Designing a small binder for UDP-N-acetylglucosamine 2-epimerase

How can a small protein cover a surface that is part exposed backbone, part oily side chains and part charged rim? Backbone groups need hydrogen-bond partners, hydrocarbons need a close fit away from water, and charges need water or an opposite charge. This site on UDP-N-acetylglucosamine 2-epimerase poses all three problems.

Target sequence: MRKICVVTGTRAEYGLLRFMIERIRNSPKLDLQVIAAGMHLSPEFGLTYREIEKDGFRIDRKVEMLLSSDTSVGIAKSMGLAMIGFADVFDELKPDLLLVLGDRYEIFAASSSAMITRIPIAHLHGGEITEGAFDEAIRHSITKMSHIHFVAT

Starting binder, 89 residues: QRKTIDINAPSFSITFIAFGDPDDDDYTLTVEYYPKDDSSSDDDELFLEFVLAFLEAFLEAKDSGNSDSVDELFEALAAAAVEVAASNQ

Predicted complex (target, then binder):
Amino acid sequence: MRKICVVTGTRAEYGLLRFMIERIRNSPKLDLQVIAAGMHLSPEFGLTYREIEKDGFRIDRKVEMLLSSDTSVGIAKSMGLAMIGFADVFDELKPDLLLVLGDRYEIFAASSSAMITRIPIAHLHGGEITEGAFDEAIRHSITKMSHIHFVAT
Amino acid sequence: QRKTIDINAPSFSITFIAFGDPDDDDYTLTVEYYPKDDSSSDDDELFLEFVLAFLEAFLEAKDSGNSDSVDELFEALAAAAVEVAASNQ
């Protein structure tokens, strides 16, 4: 069966992805993989990956990436840690397709690792929560790395 | 090089765009979803149900070893969109 890997980095992203995650799990043709990253793993934000588990979904891997610094250097270092973690996770899980939503830096890191390891990327546009000017640059970069695009208006 | 198809249903329309060179495996597939009525949570669920059908069709075409034919992939994906539209009437 074909493996679809879904990456989620925030409670808001999970809320938008929950219907899709449930449908993939229930599909007779597809195997679901779930990776929790970013703010889902923040004790300060309540370890929101627990909401995924409470909904009955198994989290296949967690990618630890958060640093306590929110400076641009800290974010860049956190992105580096994320890319390292995703590379190992993708080698272990061997997804046939990565499904991502949004334009946060952890999604950029996941997409970058998938692109280099030659995993096709499907990118869901719309419904995302974005902030700041470099988020637009991240969005365009993920779009360029992806083969499949879904745009809701 | 570029193919576009529009699918019109009573409650939504879909524009499907395939661009690139299938011989080089260098192509992009874009699905644009346009609800026709007031937006609601049901419209979001319909869009995501279409996304699932599209991904299933894409992976099935990739398995056949004949996914290099943009026309065949295009037809399979358009059929999936029509099936989703029909099931939600």
């Amino acid at each position: 069966m074909r493996k679809i890997c879904v990456v989620t980095g925030t409670r808001a992203e999970y809320g938008l992805l929950r219907f899709m995650i449930e449908r993939i799990r229930n599909s007779p043709k597809l195997d679901l993989q779930v990776i929790a990253a970013g703010m889902h793993l923040s004790p300060e934000f309540g370890l929101t990956y627990r909401e995924i588990e409470k909904d009955g979904f198994r989290i296949d891997r967690k990618v630890e990436m958060l640093l306590s610094s929110d400076t641009s250097v800290g974010i860049a270092k956190s992105m580096g840690l994320a890319m390292i973690g995703f590379a190992d996770v993708f080698d272990e899980l061997k997804p046939d397709l990565l499904l991502v939503l949004g334009d946060r830096y952890e999604i950029f890191a996941a997409s970058s690792s998938a692109m280099i390891t030659r995993i096709p990327i499907a990118h869901l546009h719309g419904g995302e929560i974005t902030e700041g000017a470099f988020d637009e640059a991240i969005r365009h970069s993920i779009t360029k790395m992806s083969h499949i695009h879904f745009v809701a208006t | 090089q570029r193919k576009t198809i529009d699918i019109n249903a009573p409650s939504f329309s879909i524009t499907f765009i395939a661009f690139g060179d299938p011989d080089d495996d260098d192509y992009t597939l874009t699905v644009e979803y346009y609800p026709k009525d007031d937006s609601s949570s049901d419209d979001d669920e319909l869009f995501l149900e279409f996304v699932l059908a599209f991904l299933e069709a894409f992976l099935e075409a990739k398995d056949s070893g004949n996914s290099d034919s943009v026309d065949e992939l295009f037809e399979a994906l358009a059929a999936a969109a029509v099936e989703v539209a029909a099931s939600n009437q």

The starting binder pairs its third strand with the target's strand around His149 and Val151, and lays its first helix over the neighboring hydrophobic surface. All structures and binding changes here are computed, not measured. Each variant is compared with the baseline, the best design up to that point.

The binder's strand residue Leu29 makes backbone hydrogen bonds to target His147 and His149 and rests on Ile148. Its helix residue Phe58 touches target Leu97 and Ile148. What follows from Leu29Met with Phe58Tyr?

Prediction: Binding is computed to be about the same, so the baseline stays. Both residues keep their partners, probably because methionine is still hydrophobic and tyrosine retains the ring.

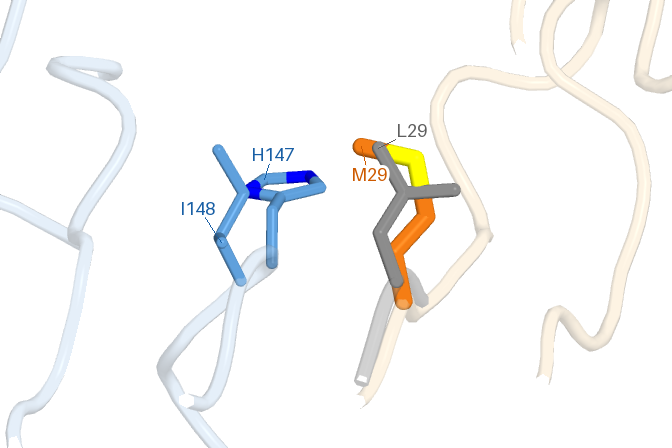
Leu29Met beside target His147 and Ile148, with the old side chain gray, the new one orange and target residues blue. The close-ups each come from a single predicted structure, whose polar contacts are dashed; only those that persist from model to model count as bonds in the text.

On the binder's helix, Glu45 leans on target Phe19, while Phe47 nestles against target Leu124, Phe150, Val151 and Ala152. How does Glu45Leu with Phe47Tyr fare?

Prediction: The variant is predicted to bind worse and is dropped. Leu45 only grazes target Arg23, and Tyr47 retains just Ala152. A hydroxyl may fit this hydrophobic patch poorly, though either change could be responsible.

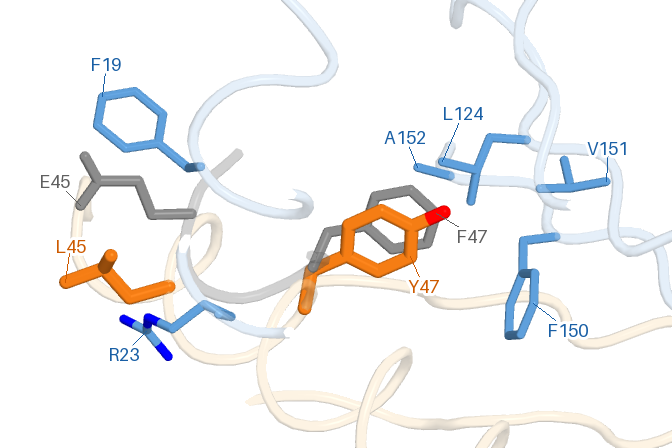
Phe47Tyr and Glu45Leu with target Phe19, Arg23, Leu124, Phe150, Val151 and Ala152.

What if Phe58Leu replaces the binder's ring over target Leu97 and Ile148?

Prediction: The predicted loss is large, and Phe58 stays. No reliable bound arrangement emerges. Since tyrosine is tolerated here, the position probably needs a ring's breadth as well as hydrophobicity.

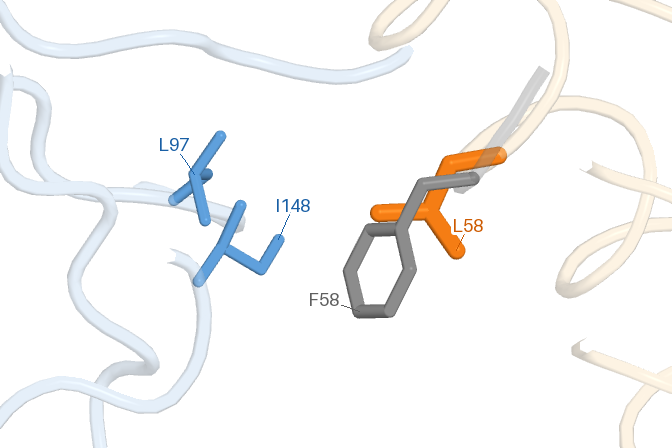
Phe58Leu near target Leu97 and Ile148.

What does Phe47Met do where the binder meets target Leu124, Phe150, Val151 and Ala152?

Prediction: Predicted binding is much weaker, so the change is discarded. Met47 merely brushes Ala152. A slim, flexible chain seems unable to cover the patch as a flat ring does.

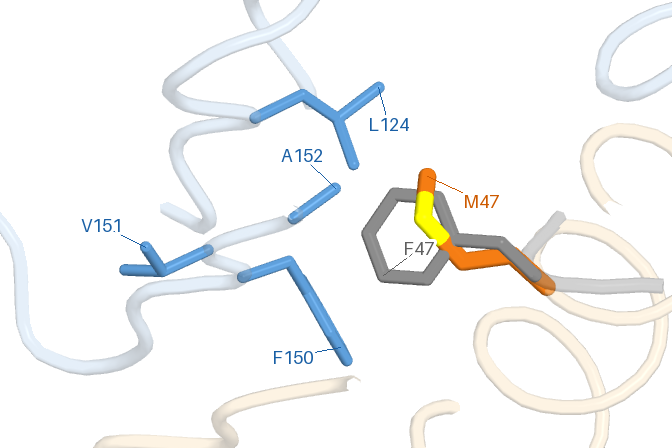
Phe47Met with target Leu124, Phe150, Val151 and Ala152.

Along the binder's strand, Leu29 sits on target Ile148 and Pro35 just reaches target Thr153. What comes of Leu29Lys with Pro35Glu?

Prediction: The pair is computed to be strongly unfavorable and is dropped. The complex cannot be modelled with confidence. A charge against Ile148 could be costly, but losing proline's backbone constraint may also matter.

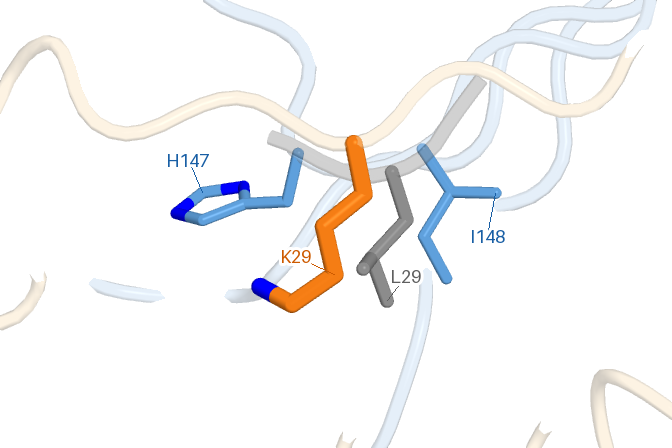
Leu29Lys beside target His147 and Ile148.

On the same strand, binder Tyr27 skims target His147 and binder Tyr34 lies against target Thr153. What about Tyr27Thr with Tyr34His?

Prediction: This variant is predicted to bind far worse, and both tyrosines stay. Thr27 still skims His147, while His34 keeps its contact with Thr153 and adds a hydrogen bond to it. These contacts do not explain the loss.

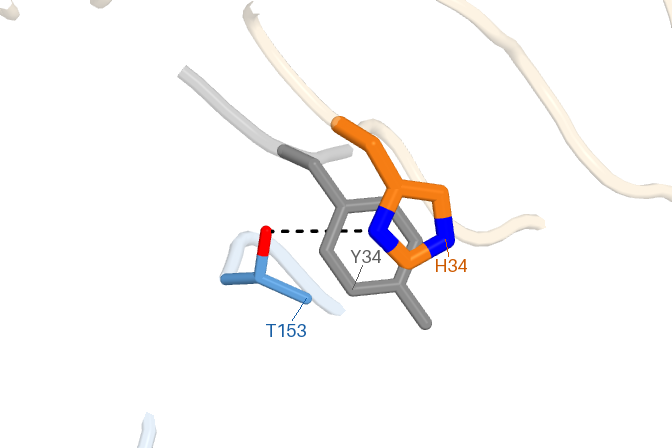
Tyr34His next to target Thr153.

In the binder's helix, Leu48 touches target Phe19 and Met20, and Glu56 hydrogen-bonds to target Ser27 and touches Leu30. How do Leu48Phe and Glu56Phe compare?

Prediction: They bring a predicted loss and are not kept. Phe48 has the same partners, but Phe56 trades its own for target Lys29. Binder Glu60 loses its salt bridge to that lysine, and binder Thr30 leaves target His149. The missing polar interactions may contribute.

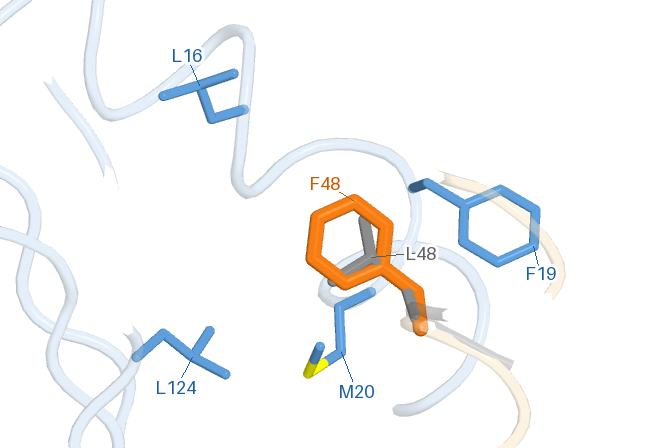
Leu48Phe among target Leu16, Phe19, Met20 and Leu124.

How does Phe47Leu affect the binder's hold on the patch around target Leu124 and Phe150?

Prediction: Computed binding falls sharply, so Phe47 remains. Leu47 finds no lasting partner, and binder Val51 loses target Leu124. New contacts farther along the helix, with target Pro120 and Asp96, do not compensate. Leucine probably lacks the reach.

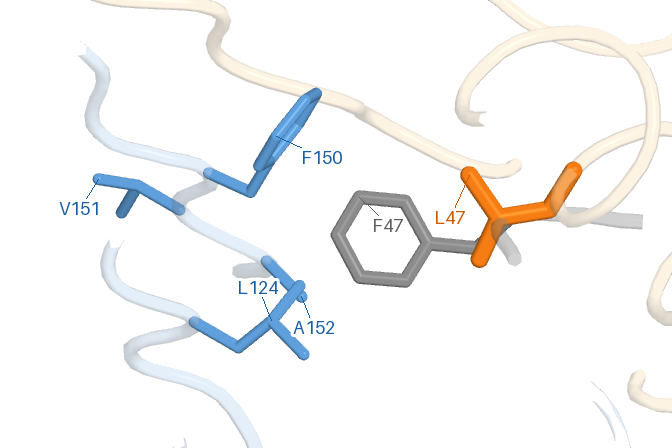
Phe47Leu with target Leu124, Phe150, Val151 and Ala152.

Binder Glu49 forms a salt bridge with target Arg23, and binder Glu56 hydrogen-bonds to target Ser27. What happens with Glu49Leu and Glu56Ser?

Prediction: A large predicted loss leaves the baseline in place. The model finds no dependable placement for the binder. Removing two acids beside target Arg23 and Lys29 may spoil the charge match, though their effects cannot be separated.

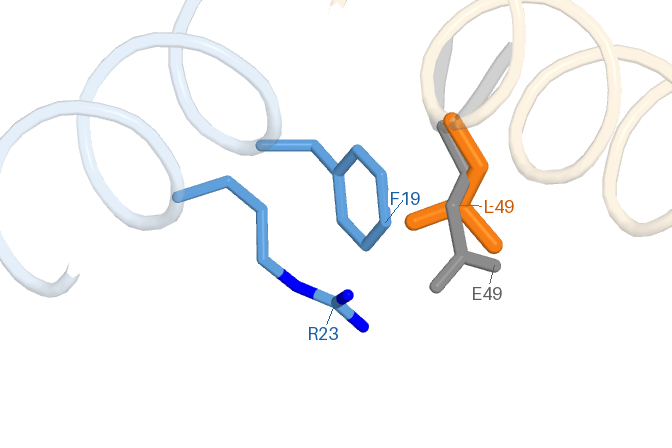
Glu49Leu near target Phe19 and Arg23.

Suppose Phe47Leu, at the target's Phe150 patch, accompanies Leu48Ile, where the binder touches target Phe19 and Met20. What then?

Prediction: Predicted binding is weaker, and the pair is discarded. Leu47 hardly reaches target Ala152, while Ile48 keeps its partners and adds target Arg23. The loss is milder than with Phe47Leu alone, so Ile48 may offset part of it.

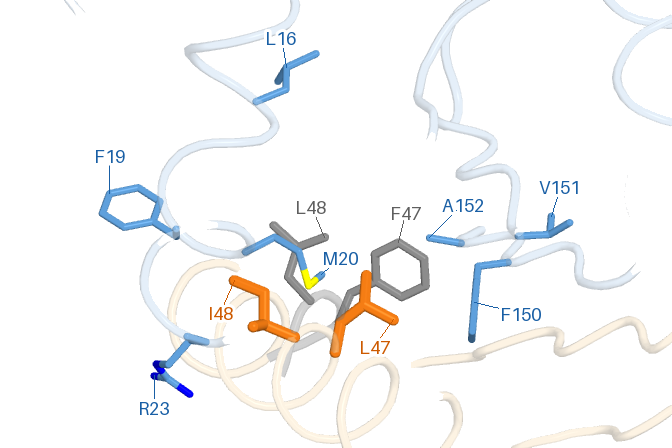
Leu48Ile and Phe47Leu with target Phe19, Met20, Arg23, Phe150 and Ala152.

Binder Leu52 lies against target Met20, Arg23 and Ile24. What results from Leu52Ile together with Phe47Ile at the target's Phe150 patch?

Prediction: The combination is computed to be unfavorable and is dropped. Ile47 holds no stable contact, Ile52 loses Met20, and binder Val51 loses target Leu124. Isoleucine's branch near the backbone may limit its reach at either position.

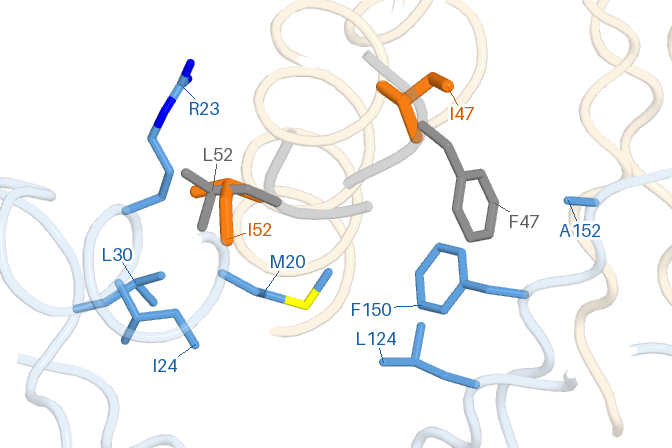
Leu52Ile and Phe47Ile with target Met20, Arg23, Ile24, Leu124 and Phe150.

Binder Phe54 covers target Ile148 and Phe150, sharing the latter with binder Phe47. How does Phe47Leu with Phe54Tyr turn out?

Prediction: It is predicted to bind much worse, and the baseline stands. The modelled arrangement is unreliable. Phe47Leu is very unfavorable by itself, so this says little about Tyr54.

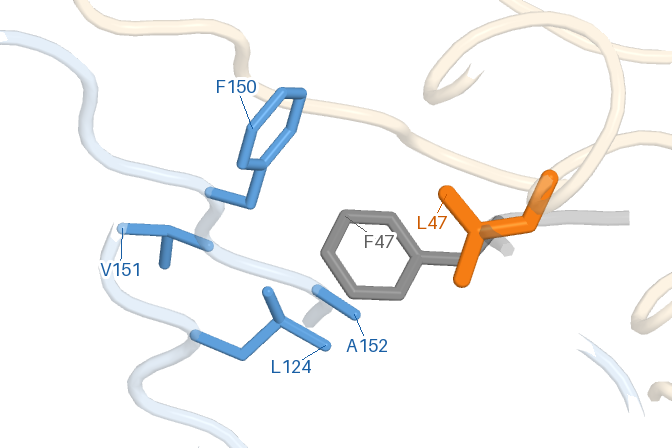
Phe47Leu beside target Leu124, Phe150, Val151 and Ala152.

What does Leu29Met do alone, where the binder's strand crosses target Ile148?

Prediction: Predicted binding is essentially unchanged, and Leu29 stays. Met29 preserves the backbone bonds and the Ile148 contact, while binder Phe58 picks up target Pro120. Either hydrophobic chain appears to fit.

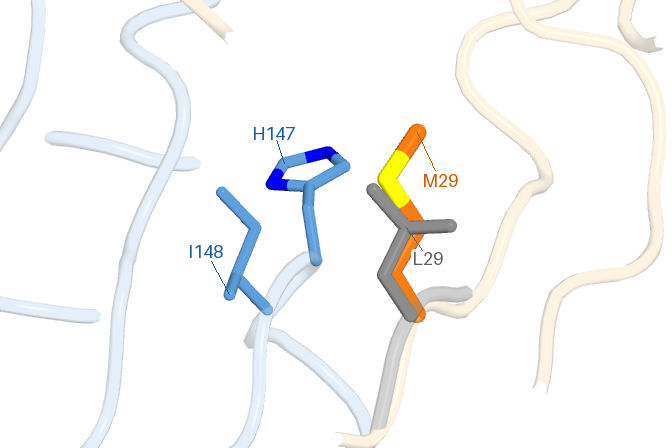
Leu29Met alongside target His147 and Ile148.

Binder Phe58 rests on target Leu97 and Ile148, and binder Asp63 forms a salt bridge with target Arg2. What about Phe58Tyr with Asp63Glu?

Prediction: The predicted gain is large, and both changes enter the baseline. Each keeps its partners. Elsewhere, binder Asp25 gains a salt bridge to target Arg118 and a backbone hydrogen bond with His147, and binder Leu55 reaches target Ile148. Glutamate's extra length may let the binder settle better. Tyr58 made no clear difference alongside Met29, but neither change is tested alone, so the credit belongs to the pair.

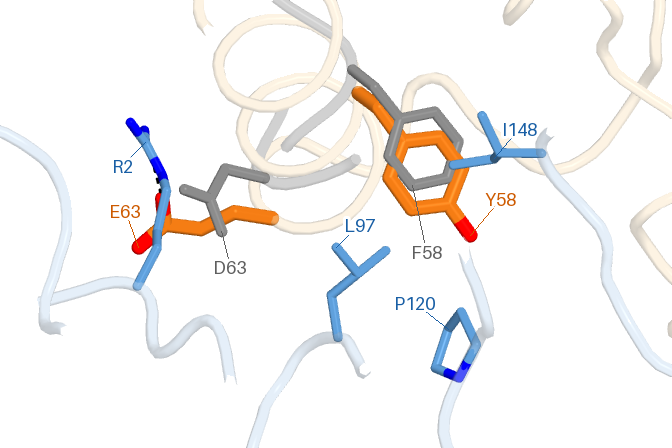
Phe58Tyr and Asp63Glu with target Arg2, Leu97, Pro120 and Ile148.

Binder Val31 makes backbone hydrogen bonds to target His149 and Val151 and touches Phe150. How does Val31Leu fare on this baseline?

Prediction: The variant is predicted to bind better, so Leu31 is carried forward. It keeps those interactions, and its longer chain may fill the space over Phe150 more fully. Binder Phe47, Leu48 and Glu63 gain target Val151, Arg23 and Met1, respectively. Meanwhile, binder Glu49 loses its salt bridge, and binder Phe54 and Leu55 leave target Ile148.

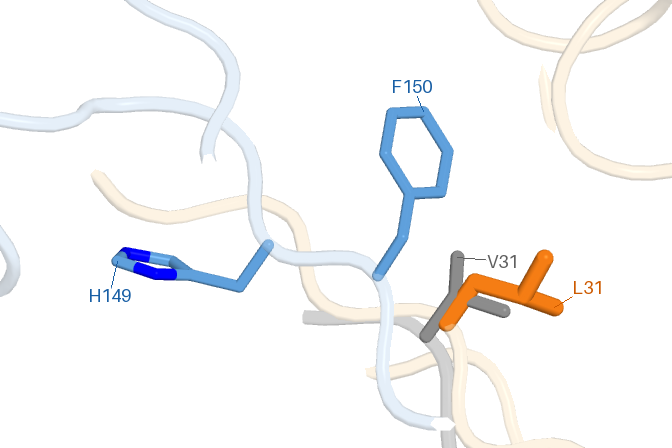
Val31Leu with target His149 and Phe150.

What happens when Leu29Ile reshapes the binder's side chain over target Ile148?

Prediction: The change is computed to be strongly unfavorable and is dropped. The backbone bonds survive, but Ile29 no longer touches Ile148, although binder Phe54 regains it. Leucine and methionine both lack a branch next to the backbone, which may let them reach where isoleucine cannot.

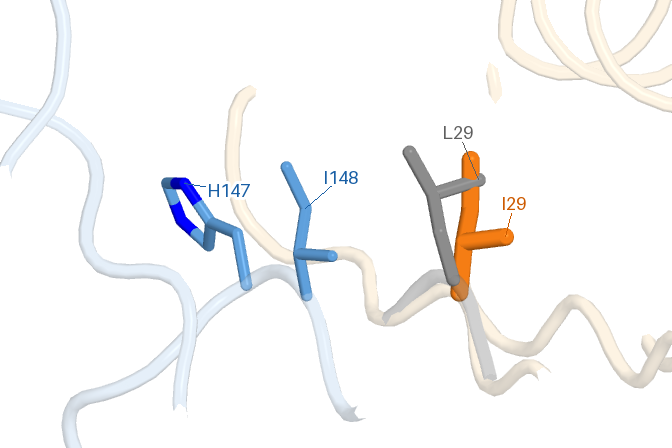
Leu29Ile near target His147 and Ile148.

In the helix, binder Val51 touches target Met20, Leu124 and Phe150. What does Val51Gln do?

Prediction: Computed binding stays about level, so Val51 remains. Gln51 keeps the same partners, though binder Phe47 loses Leu124. Glutamine's hydrocarbon stem may stand in for valine.

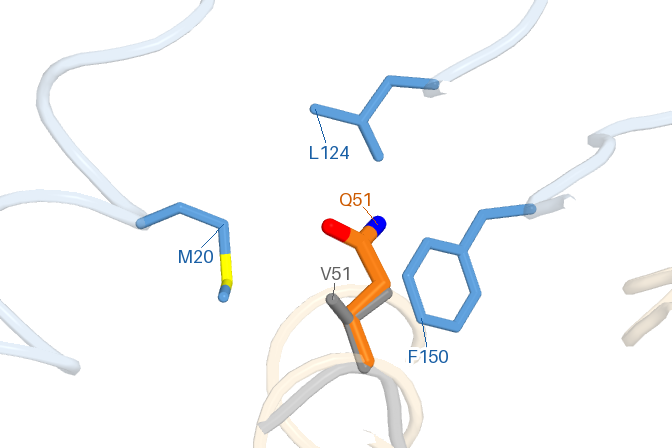
Val51Gln among target Met20, Leu124 and Phe150.

The best design overall carries Val31Leu, Phe58Tyr and Asp63Glu. It is predicted to bind far better than the start, with a confidently modelled interface.

Final binder: QRKTIDINAPSFSITFIAFGDPDDDDYTLTLEYYPKDDSSSDDDELFLEFVLAFLEAYLEAKESGNSDSVDELFEALAAAAVEVAASNQ

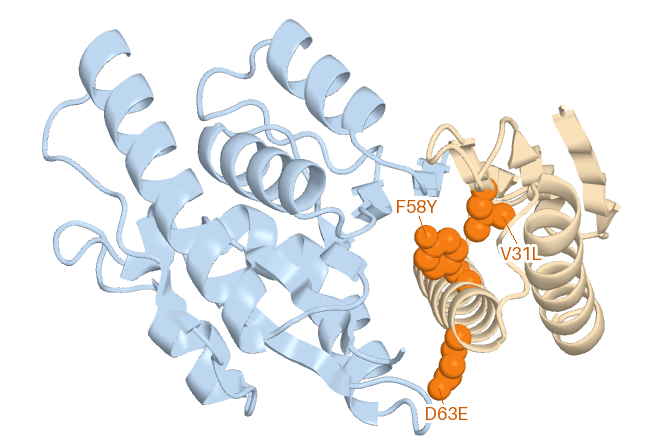
The final complex, with the target pale blue, the binder pale orange and the changed side chains as orange spheres.

For this target, the predictions favor a binder strand whose residues 29, 31 and 33 pair with the target backbone from His147 to Thr153. Position 29 suits leucine or methionine over target Ile148, and position 31 favors leucine over valine against target Phe150.

On the binder's helix, they favor phenylalanine at 47 and an aromatic ring at 58, with the best result pairing Tyr58 with Glu63. Binder leucines 48, 52, 55 and 59 cover more of the site, while position 51 accepts valine or glutamine.

The predictions argue against aliphatic replacements at binder position 47, leucine at 58 and isoleucine at 29. Removing binder Glu49 or Glu56, or the tyrosines at 27 and 34, also looks risky, though that evidence comes only from paired changes.